Scientist: The target is small ribosomal subunit protein eS17 from Thermofilaceae: MGNVRTKLVKRTAKMLIEKFGDSFTTDFEYNKQKVAELIDVPSKKLRNLIAGYATRQVKRKKIIEAQISLRQEIPTTDEEEYIRQIEGV

The starting antibody Fv, numbered sequentially along each chain, is: VH: QVQLVQSGAEVKKPGSSVKVSCKASGYNFDFYSISWVRQAPGQGLEWIGGIRIIFDAINYNAKFQGRVTITVDKSTTTAYMELSSLRSEDTAVYFCARLPKKDSRKSDGVWGQGTTVTVSS VL: DIQMTQSPSSLSASVGDRVTITCKASQSISSYLAWYQQKPGKAPKFLIYAASSRASGVPDRFSGSGSGTDFTLTISSLQPEDFATYFCQQYYSYPYTFGQGTKLEIK

Colleague: All structures and binding outcomes here are computed predictions, and none has been measured.

Scientist: The first candidate is H:R52S, in the heavy chain's CDR-H2. The arginine forms a salt bridge with target D40, hydrogen-bonds to its backbone, and rests against D40 and P42. Would swapping to this variant improve our hit?

Colleague: No, it's a predicted setback, so we keep the starting design. The variant can't be placed reliably on the target. Serine is probably too short to reach this target loop as arginine does.

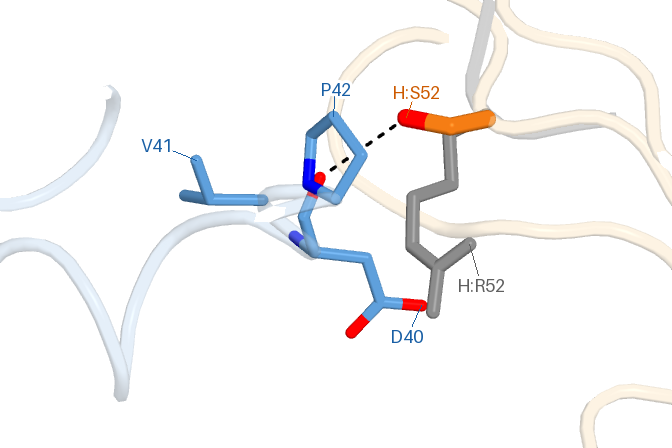
H:R52S beside target D40, V41 and P42, with the old side chain gray, the new one orange and target residues blue. The close-ups each come from a single predicted structure, whose polar contacts are dashed; the description keeps to bonds found in a majority of the models.

Scientist: In CDR-H3, H:D103 lies against A36 on a target helix. What is the expected binding outcome of H:D103N?

Colleague: Probably unchanged binding, so the aspartate stays. Asparagine is similar in shape and keeps the contact with target A36, which suggests the negative charge matters little here.

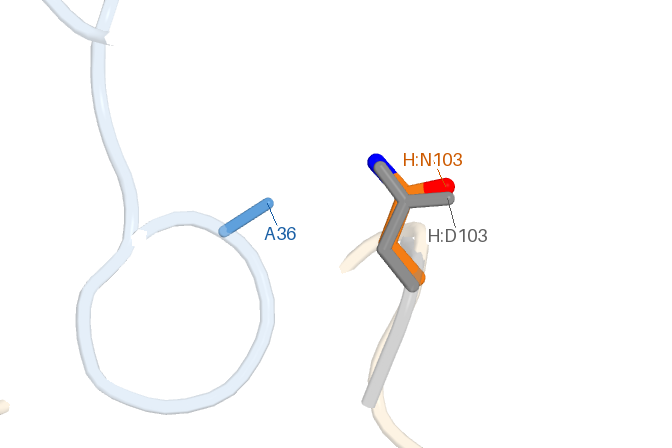
H:D103N beside target A36.

Scientist: How would H:D103S, at that same contact with target A36, change the interaction?

Colleague: It's predicted to weaken it, and no dependable binding pose emerges. Since asparagine is tolerated, the likelier cost is serine's shorter reach rather than the lost charge.

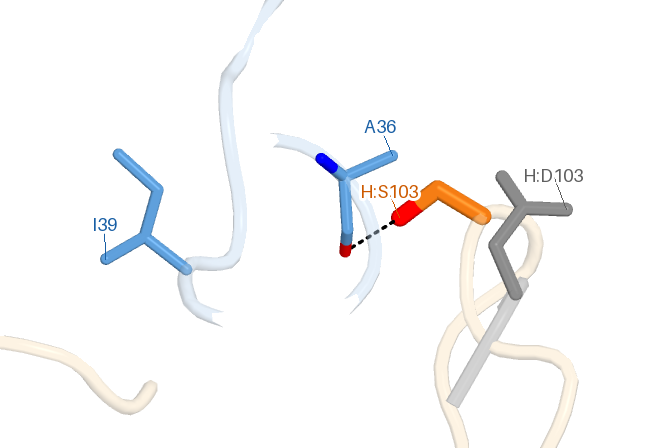
H:D103S with target A36 and I39.

Scientist: H:N28 in CDR-H1 only grazes target K19. Would H:N28W improve on the best design so far?

Colleague: No, it's computed to be a step back. Its placement is uncertain, and such a marginal original contact doesn't explain the loss. The bulky tryptophan may be hard to accommodate at this edge of the interface.

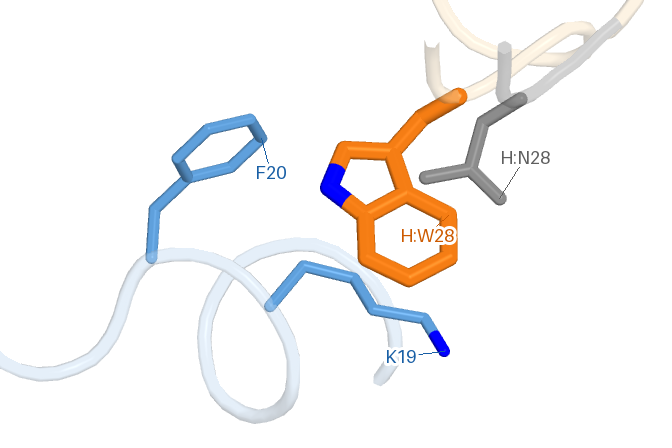
H:N28W near target K19 and F20.

Scientist: H:K101 in CDR-H3 hydrogen-bonds to the backbone of target A36, E37 and I39, and leans on I39 and D40. What should we expect from H:K101L?

Colleague: Probably diminished binding, with no convincing model of the complex. Lysine's amino group suits the backbone carbonyls exposed where a helix ends. Leucine's side chain can't donate hydrogen bonds, which plausibly accounts for the loss.

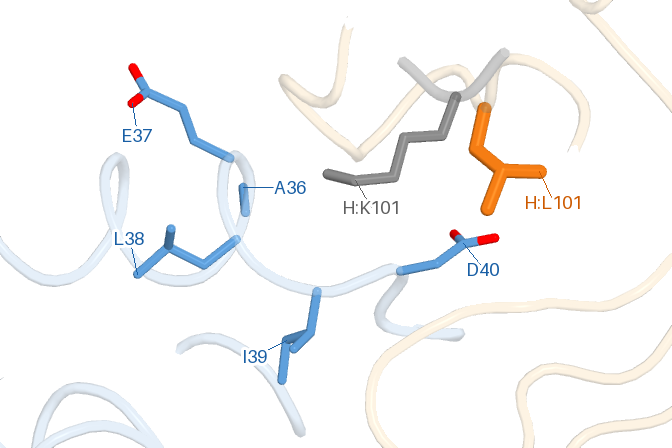
H:K101L, laid onto the earlier design's pose, with target A36 through D40.

Scientist: H:F55 in CDR-H2 nestles among target L8, I39, V41, P42, L46 and I50. How would H:F55Y change the interaction?

Colleague: The prediction is that it would weaken it. The new contacts are too uncertain to describe, but those target residues are all nonpolar. Tyrosine's hydroxyl may have to shed water there without finding a hydrogen-bond partner.

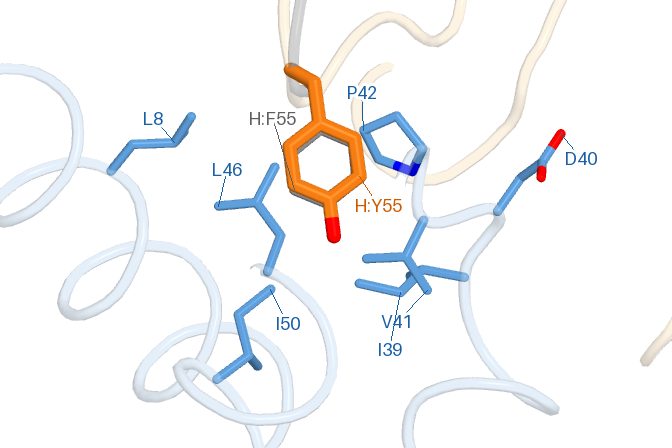
H:F55Y, overlaid on the earlier design's pose, among target L8, I39, V41, P42, L46 and I50.

Scientist: Would H:F55M, replacing the ring in that same nonpolar patch, give us a better hit?

Colleague: No, the modelled result is a setback, without a trustworthy pose. Methionine is hydrophobic but slimmer and more flexible. Together with the tyrosine result, that suggests the patch prefers a flat, wholly nonpolar ring.

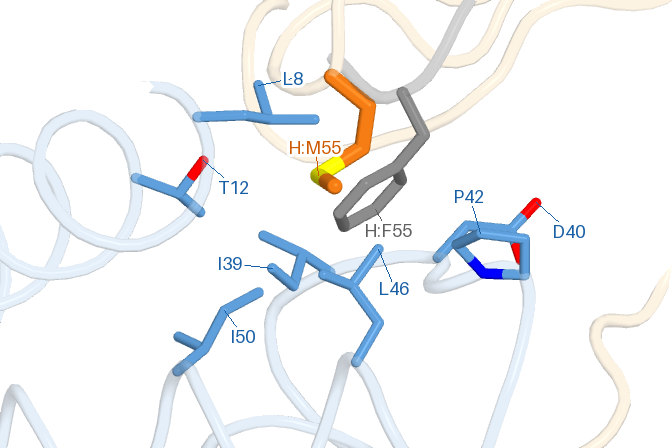
H:F55M among target L8, T12, I39, P42, L46 and I50.

Scientist: H:S33 in CDR-H1 hydrogen-bonds to target D40. What is the expected outcome of H:S33H?

Colleague: Binding is expected to diminish, and it's unclear how the variant would sit. Serine's small hydroxyl fits close to an aspartate, whereas histidine's ring may crowd it or offer the wrong bonding geometry.

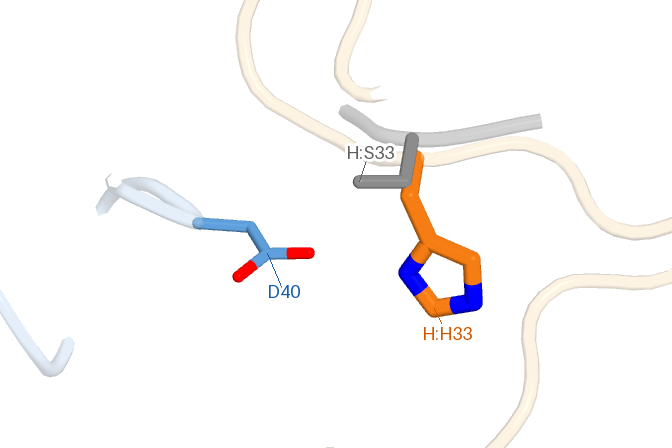
H:S33H beside target D40.

Scientist: H:K102 in CDR-H3 makes only glancing contact with target A36. How would H:K102Y affect the interaction?

Colleague: It's computed to weaken it, so the starting design remains the best so far. No reliable bound arrangement is predicted, and the lysine's faint contact offers no clear explanation.

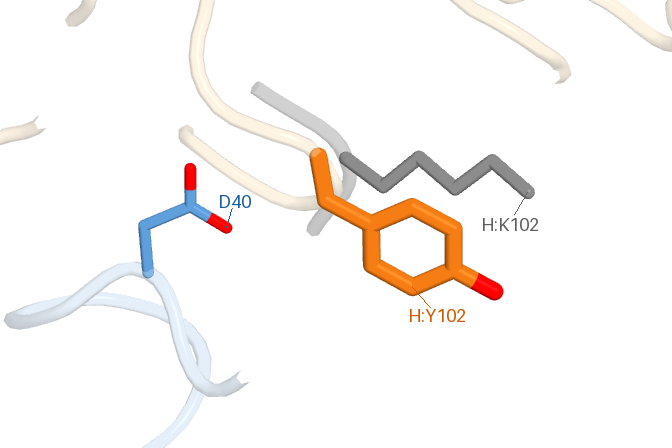
H:K102Y, superimposed on the earlier design's pose, with target D40.

Scientist: H:Y32 in CDR-H1 has no consistent contact with the target. Would switching to H:Y32G improve our hit?

Colleague: Yes, it's a predicted improvement, and we carry it forward. The glycine just brushes target D40, but contacts shift around it. The backbone of H:S33 now hydrogen-bonds to target D40, H:R52 bonds to the backbone of target V41, and H:D103 meets target S43. Meanwhile, H:R52 loses its salt bridge and packing with target D40, and H:K101 loses its bond to target A36. Removing the ring and freeing the backbone may let CDR-H1 settle closer to the target loop.

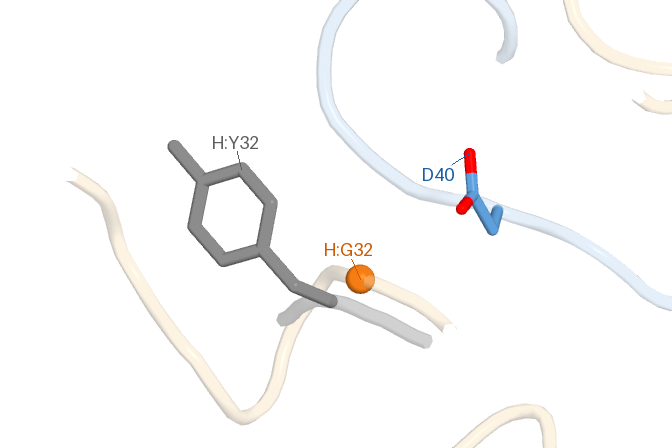
H:Y32G beside target D40.

Scientist: In that design, H:R52 lies against target V41 and P42 and hydrogen-bonds to the V41 backbone. What binding outcome is expected for H:R52I?

Colleague: Probably improved binding, making this the best design so far. Isoleucine presses against target D40, V41 and P42. With the salt bridge already gone, a branched hydrophobic side chain may fit this loop better than a long charged one. It also has bulk that serine lacks, although the serine candidate still has H:Y32, so the comparison is imperfect.

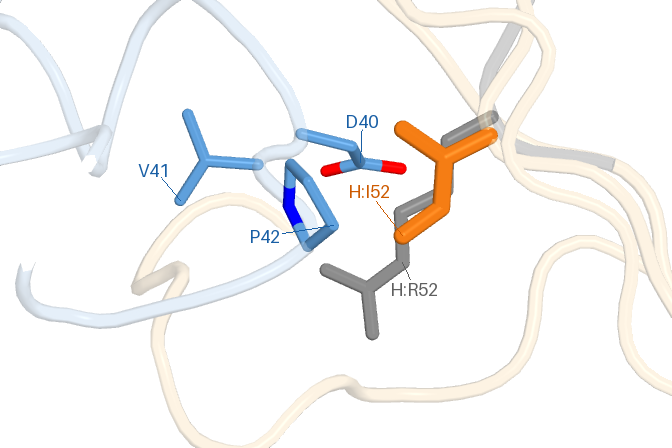
H:R52I with target D40, V41 and P42.

Scientist: H:K106 in CDR-H3 now rests on target E37. How would adding H:K106N change the interaction?

Colleague: It's predicted to strengthen it, so the mutation stays. The backbone of H:N106 hydrogen-bonds to the backbone of target A36. Because that bond doesn't use the side chain, asparagine may help indirectly, by favoring a loop shape that meets the end of the target helix.

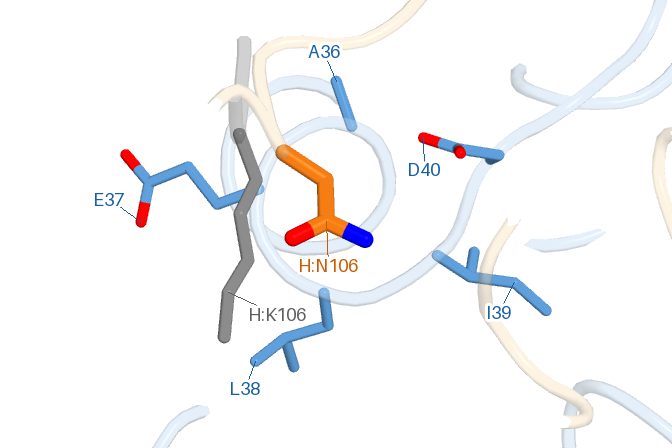
H:K106N alongside target A36 through D40.

Scientist: In this background, H:F55 contacts target L8, V41, P42, L46 and I50. Would H:F55M improve on the best design so far?

Colleague: No, it's a large predicted setback. Methionine still reaches target L8, P42 and L46, but not V41 or I50. Elsewhere, H:F31 loses target K19, H:I54 trades target I39 for T12, and H:N106 loses its backbone bond. A new salt bridge from H:R98 to target D40 apparently can't compensate. Methionine probably underfills the patch and lets neighboring contacts slip, so we keep phenylalanine.

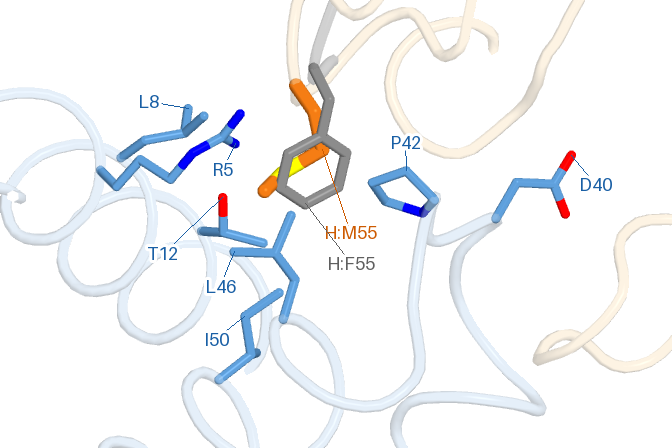
H:F55M with target R5, L8, T12, D40, P42, L46 and I50.

Scientist: H:F31 in CDR-H1 sits against target M15, L16, K19, F20 and I39, and its backbone hydrogen-bonds to that of target D40. What do we expect from H:F31I?

Colleague: Greatly diminished binding is predicted, so this phenylalanine stays too. Isoleucine keeps the backbone bond and target I39 but loses the helix residues. H:I52 also loses target V41, and H:I54 loses target M15 and I39. The ring seems to span the gap between the target's helix and loop, which the shorter isoleucine can't do.

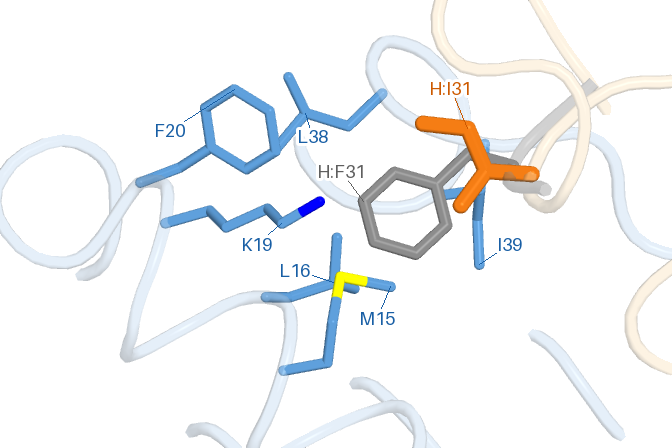
H:F31I among target M15, L16, K19, F20, L38 and I39.

Scientist: H:I54 in CDR-H2 touches target M15 and I39. How would H:I54Y change the interaction?

Colleague: It's expected to strengthen it, and we keep it. Tyrosine retains both contacts and extends to target T12. H:F55 regains target I39, while H:F31 loses target L16. The larger ring probably helps by covering more of the helix surface.

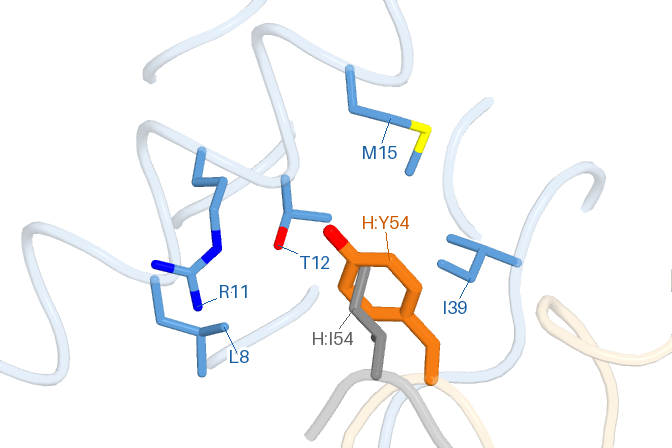
H:I54Y with target L8, R11, T12, M15 and I39.

Scientist: Which design comes out best overall?

Colleague: The one carrying H:Y32G + H:R52I + H:I54Y + H:K106N, which is predicted to bind far better than the start and has a confidently modelled interface. Its sequence is: VH: QVQLVQSGAEVKKPGSSVKVSCKASGYNFDFGSISWVRQAPGQGLEWIGGIIIYFDAINYNAKFQGRVTITVDKSTTTAYMELSSLRSEDTAVYFCARLPKKDSRNSDGVWGQGTTVTVSS VL: DIQMTQSPSSLSASVGDRVTITCKASQSISSYLAWYQQKPGKAPKFLIYAASSRASGVPDRFSGSGSGTDFTLTISSLQPEDFATYFCQQYYSYPYTFGQGTKLEIK

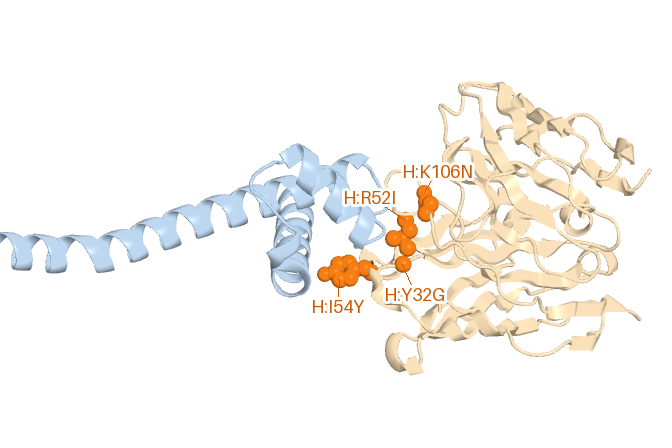
The whole final complex, with the target pale blue, the binder pale orange and the side chains that differ from the start as orange spheres.

Scientist: So what does this target want from a binder?

Colleague: The predictions favor heavy-chain loops that surround the target's I39 to P42 loop and cover the neighboring helices with aromatic rings. H:F31 lies against target M15, K19, F20 and I39, while H:F55 fills the nonpolar patch around target L8, V41, L46 and I50. Tyrosine suits H:54, reaching target T12 and M15. With glycine at H:32, isoleucine suits H:52, sharing target P42 with H:A57.

The polar focus is target D40, which hydrogen-bonds with the small H:S33 and the backbone of H:F31, and is flanked by H:K101 and H:S104. Asparagine is favored at H:106, perhaps for loop shape, since in the final model the backbone bond to target A36 comes from H:R105 instead.

Above all, the predictions argue against isoleucine at H:31 and methionine at H:55, where hydrophobicity alone seems insufficient. In the starting background, they also disfavor tyrosine at H:55, leucine at H:101, serine at H:52 or H:103, and the bulky rings of H:N28W, H:S33H and H:K102Y.